# A minibinder for a pentraxin family member from Neogobius melanostomus

Target sequence: MSGKMLVFPEETYKAPVRLTTSTQNLGAVTVCLRYLTDLTRGTTYFSLATPSHFNGFLIYKYGSSNEISVFVRDTRSIFKGQDFQLSRWQSVCSTWDAASGLVQLWLDGKPSSMKFITNTNITGPMIIVLGQVQYETHGGGFVTEDSFMGMISDIHMWDHVLPPCHIEYYTNKQSFPVLFKKCFN

Starting binder: MIEMEEVEIYYGDKQLYKVELPAPFARKIKKAIDEVKKEKGDNLTEKDLREKLNEELSKMGIAFHFSQ

The two are predicted to dock like this:
Amino acid sequence: MSGKMLVFPEETYKAPVRLTTSTQNLGAVTVCLRYLTDLTRGTTYFSLATPSHFNGFLIYKYGSSNEISVFVRDTRSIFKGQDFQLSRWQSVCSTWDAASGLVQLWLDGKPSSMKFITNTNITGPMIIVLGQVQYETHGGGFVTEDSFMGMISDIHMWDHVLPPCHIEYYTNKQSFPVLFKKCFN
Amino acid sequence: MIEMEEVEIYYGDKQLYKVELPAPFARKIKKAIDEVKKEKGDNLTEKDLREKLNEELSKMGIAFHFSQ
């Protein structure tokens, strides 16, 4: 009955959630989240910075262009033709792994093409911030112009690439049961 | 108006995590971490702390699935 959601009620240069980890060495990542927003300008969903790459893993929505960018190690991939909707809950996921170097995006469970971005692991202590980009700073550099306003829920991060069927479970608001680990079809 | 608080989570001398959140959530995390340290005593592992932090973050709708 009660939802687990983070409310970003106004434009701000402050981060409502910041997590700093010890040094990590990520060879892969998947991030999924749900959002509801009326913003027509660009905004940030998820920002992971390392000391060497302030956009270690970043999911950023461009304004009214139907484009979502994913950055890995400060390199950008642009996903066009995304059916972004104001005032409606949507889910976004992005995957990347160093072995293939490929990044991919799903909006409401619809996969993009895979794009090459980098074969190099994300390394160092991570600072993860929701709703803010870390402009030229490890753990700071927040600006109102790129801040999220609205609601974000069900934020998940994995250190591996989720198979498409698990992304489908996420998109359909299904739990990840311990006993259900195989994908069919 | 929302007061933010910081929780630092150590395993021995190693800082594993630093979390900055609204004060009520930060206080719950701090309490939960203190309790698992007391419960585990000398048997405390980094995994114990990671799992407890993730348990508390999940109450806010945030889940980190690190294998190690």

All structures and binding effects described here are computed predictions, not measurements.

## The binder's third strand and tail

Leu16Ile/Phe66Leu is predicted to be binding-neutral. Binder residue 16 keeps its hydrogen bond to target Ser22, which uses only backbone atoms. In the binder's tail, Phe66 lies against target Met126 and Met157, whereas the smaller leucine rests on target Asp159. That aromatic ring seems dispensable, and the starting design remains the parent sequence.

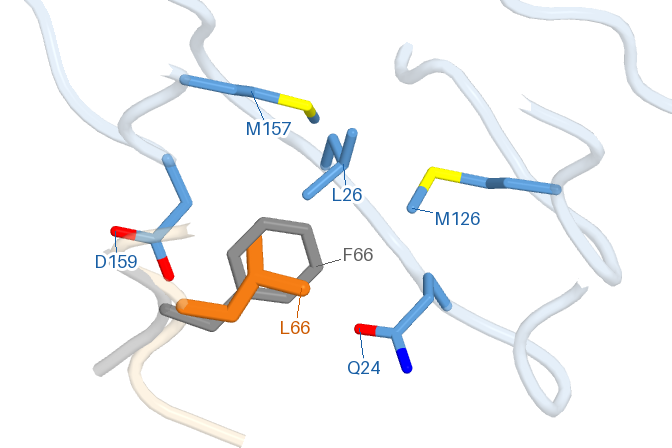
Phe66Leu near target Met126, Met157 and Asp159, with the old side chain gray, the new one orange and target residues blue. These views use one predicted model apiece and draw its polar contacts as dashes; the text counts only contacts that most of the models share.

As far as predicted binding goes, Leu53Met/Phe66Ile is strongly detrimental. No reliable complex emerges, and the pair is dropped. Leu53, in the binder's second helix, only grazes target Leu19 but may support the fold. Isoleucine branches close to the backbone and may fit position 66 less well than leucine. Either could be responsible.

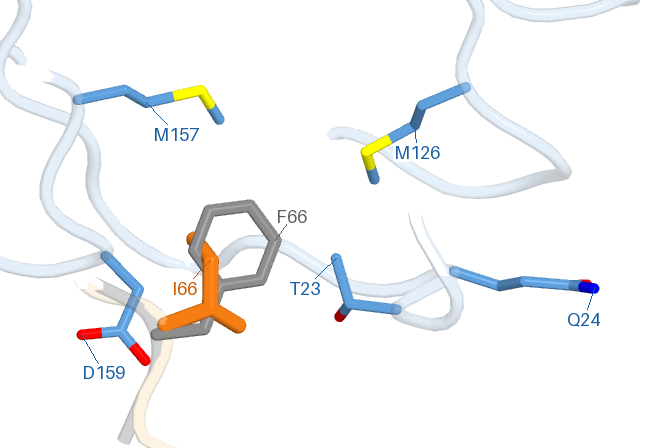
Phe66Ile with target Met126, Met157 and Asp159.

The Ser58Arg/His65Leu/Phe66His variant is predicted to be a far worse binder than the parent sequence, with no dependable placement. Binder His65 normally hydrogen-bonds to target His156 and lies against target Met157 and Trp158; leucine cannot make that side-chain bond. The design also brings a positive charge near target Lys4 and a polar ring to the methionines, so blame cannot be assigned.

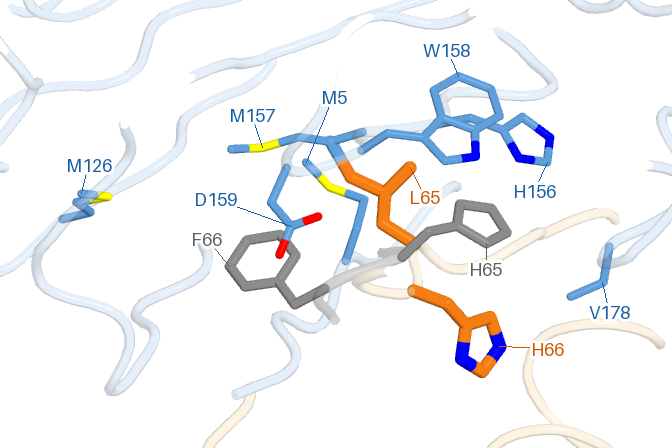
His65Leu and Phe66His with target Met126, His156, Met157, Trp158 and Asp159.

The modelled grip of Lys28Glu/Phe64Leu neither tightens nor loosens. Position 28, in the binder's first helix, makes no lasting target contact. Binder Phe64 covers a hydrophobic patch of target Leu19, Ile128 and Met157, while leucine retains only Leu19, and binder Ile62 loses target Val17. A smaller nonpolar residue apparently suffices, but the parent sequence stays.

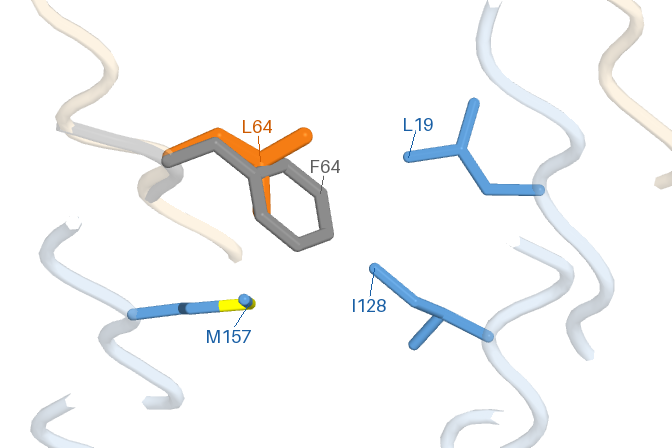
Phe64Leu with target Leu19, Ile128 and Met157.

## The second strand and the flanks of the interface

With Gln15Met/Leu21Ala/Gln68Asn, predicted binding improves, and this design becomes the parent sequence. Binder Leu21, in the second strand, sits against target Val17; alanine gives that up and just brushes target Pro16. Binder positions 15 and 68 remain at the fringe, near target Ser22 and Asp159 respectively. These contacts do not explain the gain.

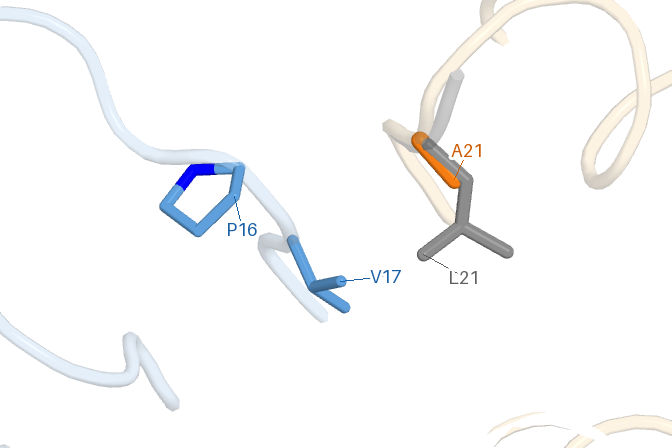
Leu21Ala with target Pro16 and Val17.

Carrying Ser58Trp/Phe66Leu, the binder is improved in predicted binding, and both substitutions are kept. Binder Ser58 scarcely reaches target Lys4, whereas tryptophan extends from the second helix to lie against target His156. Binder Leu66 touches its surroundings only lightly, and binder Asn68 gains a backbone hydrogen bond to target Gln24. Since Phe66Leu appeared earlier in a neutral pair, the broad tryptophan ring is the likelier contributor, though it is not tested alone.

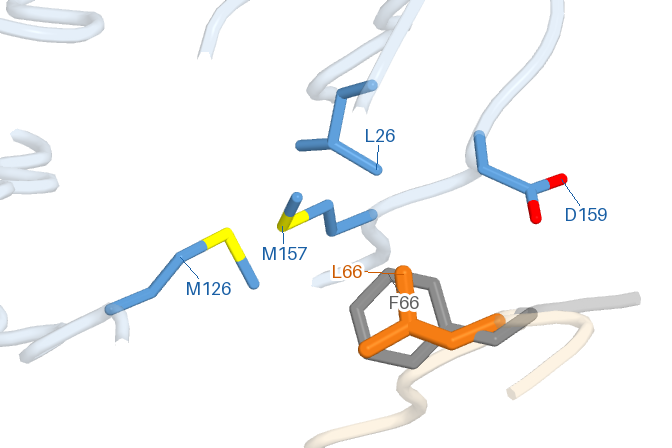
Phe66Leu with target Leu26, Met126, Met157 and Asp159.

Tyr17Phe/Ser67Glu is a predicted loss for binding and is discarded. Phenylalanine preserves the second strand's contacts with target Leu19 and Thr21. In the tail, glutamate keeps the backbone bond to target Asp159 but loses serine's side-chain bond, and binder Asn68 lets go of target Gln24. Replacing a hydrogen-bond donor with a negative charge beside an aspartate plausibly explains the loss, although the missing tyrosine hydroxyl may also matter.

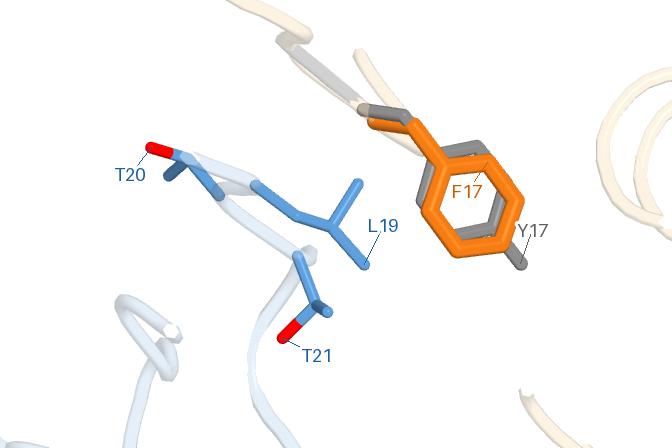
Tyr17Phe with target Leu19, Thr20 and Thr21.

## The second helix and its turn into the third strand

For predicted binding, Leu53Glu/Ile62Leu/Leu66Asn is severely detrimental, leaving no trustworthy complex. Binder Ile62 normally fits among target Leu6, Leu130 and Ile155. Leucine changes that shape and favors strands less, while the other substitutions put charged or polar groups where the binder had leucines. Any of these could undermine the nonpolar packing.

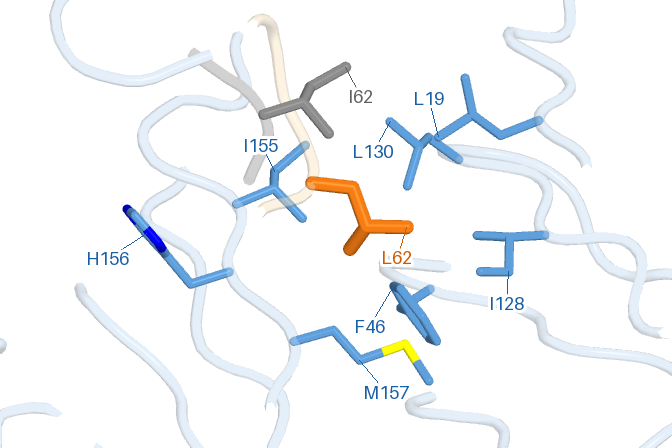
Ile62Leu with target Leu19, Ile128, Leu130 and Ile155.

The Tyr17Ser/Gly61Asn/Ala63Ser variant is expected to bind much more weakly than the parent sequence, and its position on the target is unresolved. Binder Gly61 makes backbone hydrogen bonds with target Asp154 and Ile155, and binder Ala63 continues the pairing with target Ile155 and Met157. Larger, polar side chains may disturb this close approach. Serine at binder position 17 also removes the ring covering target Leu19 and Thr21.

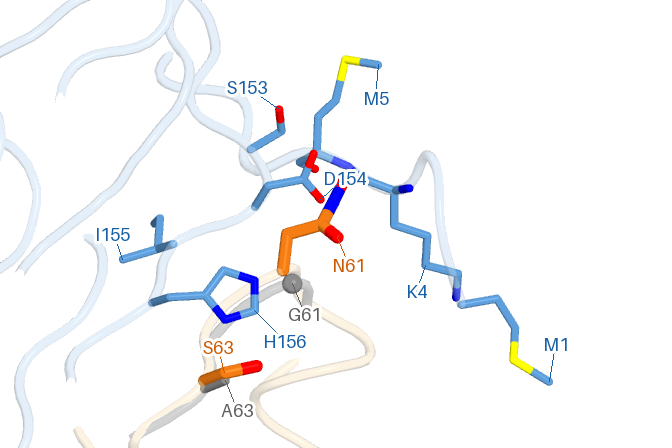
Gly61Asn and Ala63Ser with target Asp154, Ile155 and His156.

The predicted hold of Lys37Glu/Met60Ile is essentially unchanged, so the parent sequence stands. Binder position 37, in the first helix, has no persistent target contact with either charge. At the end of the second helix, Met60 skims target Lys4, Met5, Leu6 and Val17, while isoleucine settles against Leu6. One nonpolar arrangement seems to serve about as well as the other.

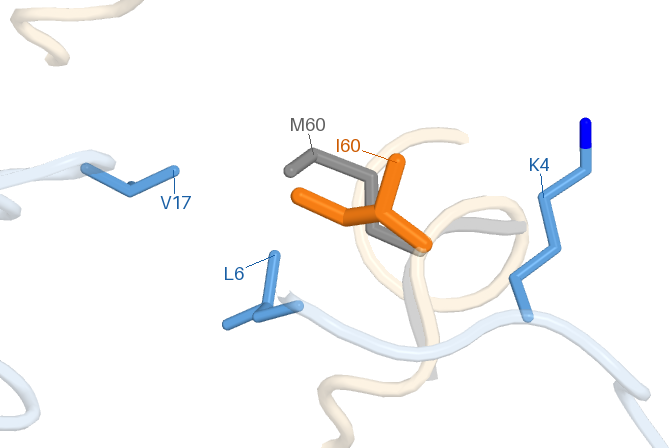
Met60Ile with target Lys4, Leu6 and Val17.

With Ala21Ser/Gly61Ile, predicted binding deteriorates sharply, and no convincing complex forms. Binder Ala21 has only a glancing contact with target Pro16, so suspicion falls mainly on Gly61. Glycine permits tight approaches and backbone angles that a branched residue resists, and the loop's pairing with target Asp154 and Ile155 may need both.

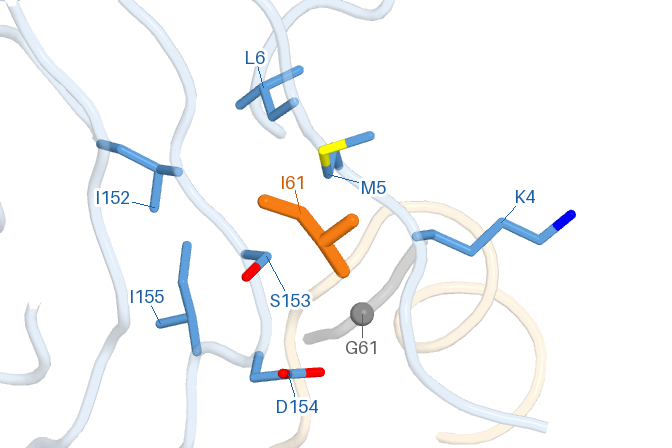
Gly61Ile with target Leu6, Ser153, Asp154 and Ile155.

## Side chains around the target's hydrophobic surface

Carrying Phe64Tyr/Leu66Met, the binder is greatly impaired in predicted binding. Tyrosine keeps target Leu19 and Met157 but loses Ile128, perhaps because its hydroxyl suits this nonpolar patch poorly. Binder Met66 lies more firmly against target Leu26, Met157 and Asp159 than leucine does, yet the pair is rejected. Closer contact at one position does not guarantee a better design.

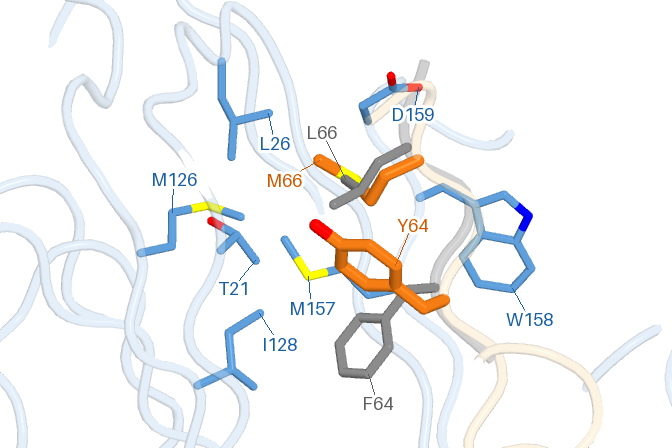
Phe64Tyr and Leu66Met with target Leu26, Ile128, Met157 and Asp159.

Tyr10Met/Phe64Leu is a predicted gain for binding and becomes the parent sequence. Position 10, in the binder's first strand, has no sustained target contact before or after. Binder Leu64 only brushes the patch that phenylalanine covered, and binder Val19 replaces binder Tyr17 against target Leu19. Phe64Leu was part of a neutral design earlier, so the gain may reflect repacking that depends on Met10 or on the substitutions adopted since.

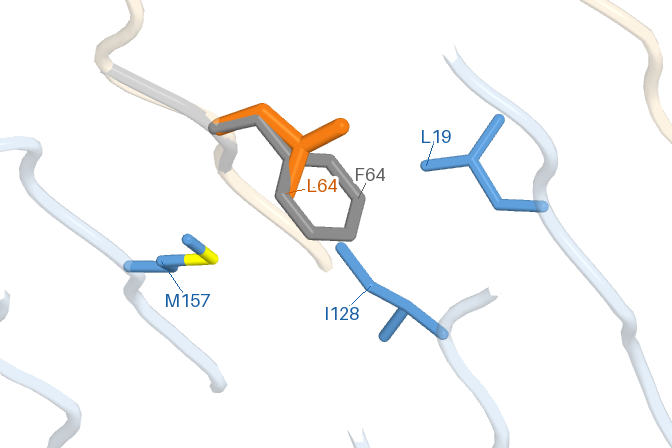
Phe64Leu with target Leu19, Ile128 and Met157.

In terms of modelled binding, Leu53Ala/Met60Ile is detrimental and is not kept. Binder residue 60 trades target Val17 for target Met1 and Leu6. Binder Ile62 shifts from target Leu130 to Leu19, and binder Asn68 loses its bond to target Gln24. New contacts from binder Arg50 to target Ser22 and binder Leu66 to target Thr21 do not compensate. Met60Ile was tolerated before, which suggests that Leu53, despite lacking steady target contact here, supports the binding face from within.

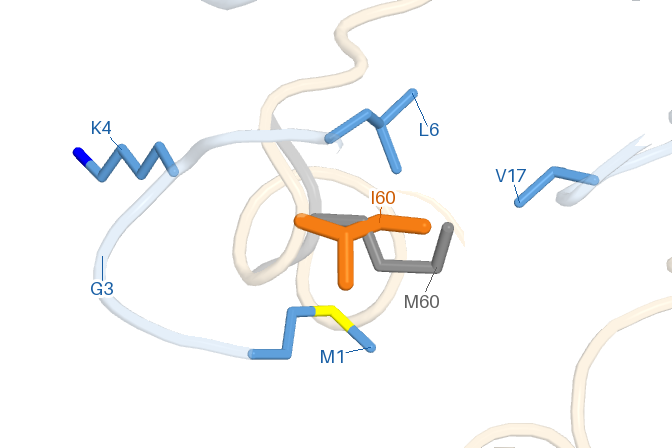
Met60Ile with target Met1, Leu6 and Val17.

The Leu16Val/Leu57Ala/Gly61Tyr variant is a much poorer predicted binder than the parent sequence, with no credible docking. Valine could in principle keep binder residue 16's backbone bond to target Ser22. Alanine, however, removes the helix side chain that rests on target Leu19, and tyrosine may crowd the loop paired with target Ile155. Their effects cannot be separated.

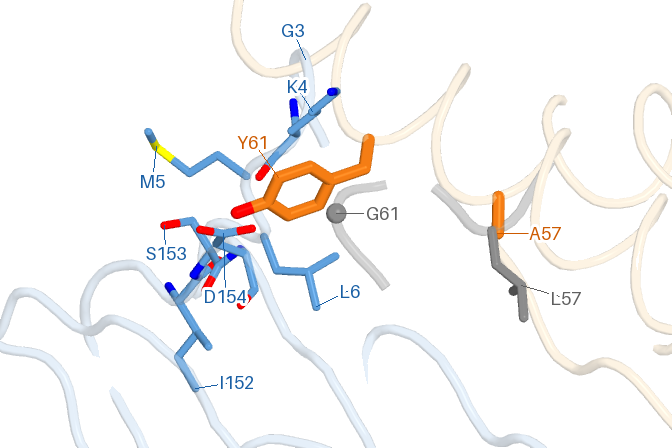
Gly61Tyr and Leu57Ala, laid onto the parent sequence's pose, with target Lys4, Leu6, Ser153 and Asp154.

The predicted grip of Lys59Asn/Ala63Ser/Leu64Lys loosens drastically, and again no reliable complex emerges. Binder Lys59 is marginal, just reaching target Lys4. Lysine at binder position 64 would bring a charge to target Leu19, Ile128 and Met157, probably a costly burial. Ala63Ser, beside target His156, also appeared in an earlier large loss and may contribute.

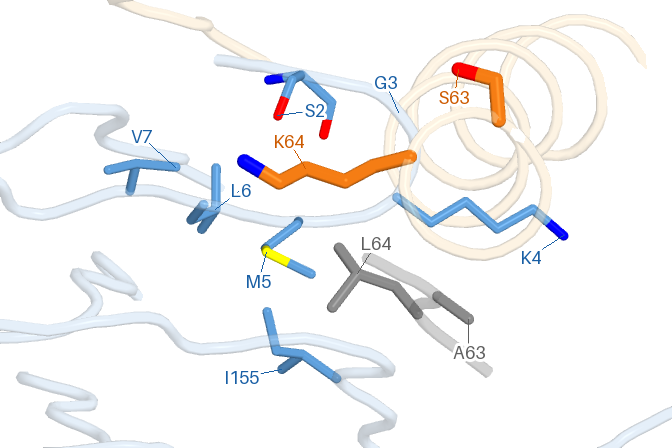
Ala63Ser and Leu64Lys, laid onto the parent sequence's pose, with target Lys4, Met5, Leu6 and Ile155.

## The whole interface

The best design carries Tyr10Met/Gln15Met/Leu21Ala/Ser58Trp/Phe64Leu/Phe66Leu/Gln68Asn. It is predicted to bind far better than the starting design, with a confidently modelled interface.

Final binder: MIEMEEVEIMYGDKMLYKVEAPAPFARKIKKAIDEVKKEKGDNLTEKDLREKLNEELWKMGIALHLSN

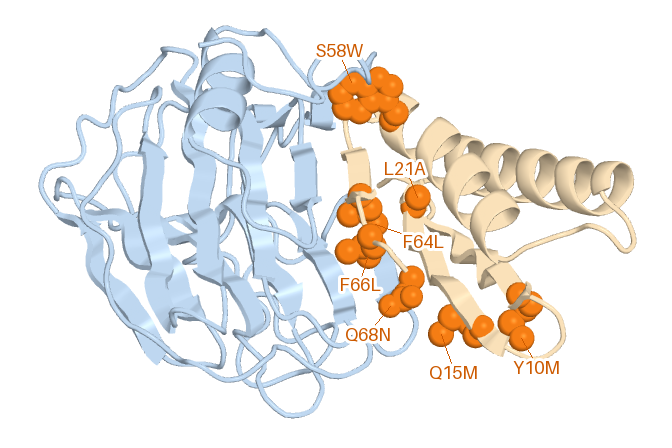
The final complex, with the target pale blue, the binder pale orange and side chains that differ from the start as orange spheres.

The predictions favor a binder that pairs its backbone with the target along two edges. Binder Leu16, Lys18 and Glu20 bond to target Ser22, Thr20 and Arg18, with Glu20 adding a salt bridge to Arg18. Binder Gly61, Ala63 and His65 pair with target Ile155, Met157 and Asp159. Keeping glycine at 61 and alanine at 63 looks safest, since every design replacing either is predicted to bind far worse, although always alongside other substitutions.

Between these edges, the predictions favor nonpolar binder side chains: Val19 and Leu57 on target Leu19, Met60 on target Val17, and Ile62 on target Leu130 and Ile155, probably supported by Leu53. Leucine suffices at binder positions 64 and 66. At the margins, the favored binder has Tyr17 against target Thr21, Trp58 against target Lys4 and His156, and hydrogen-bonding side chains at His65 and Ser67 for target His156 and Asp159. The predictions argue against bulk at binder position 61, polar or charged groups at 64 and 66, replacing Leu53, and an acidic side chain facing target Asp159.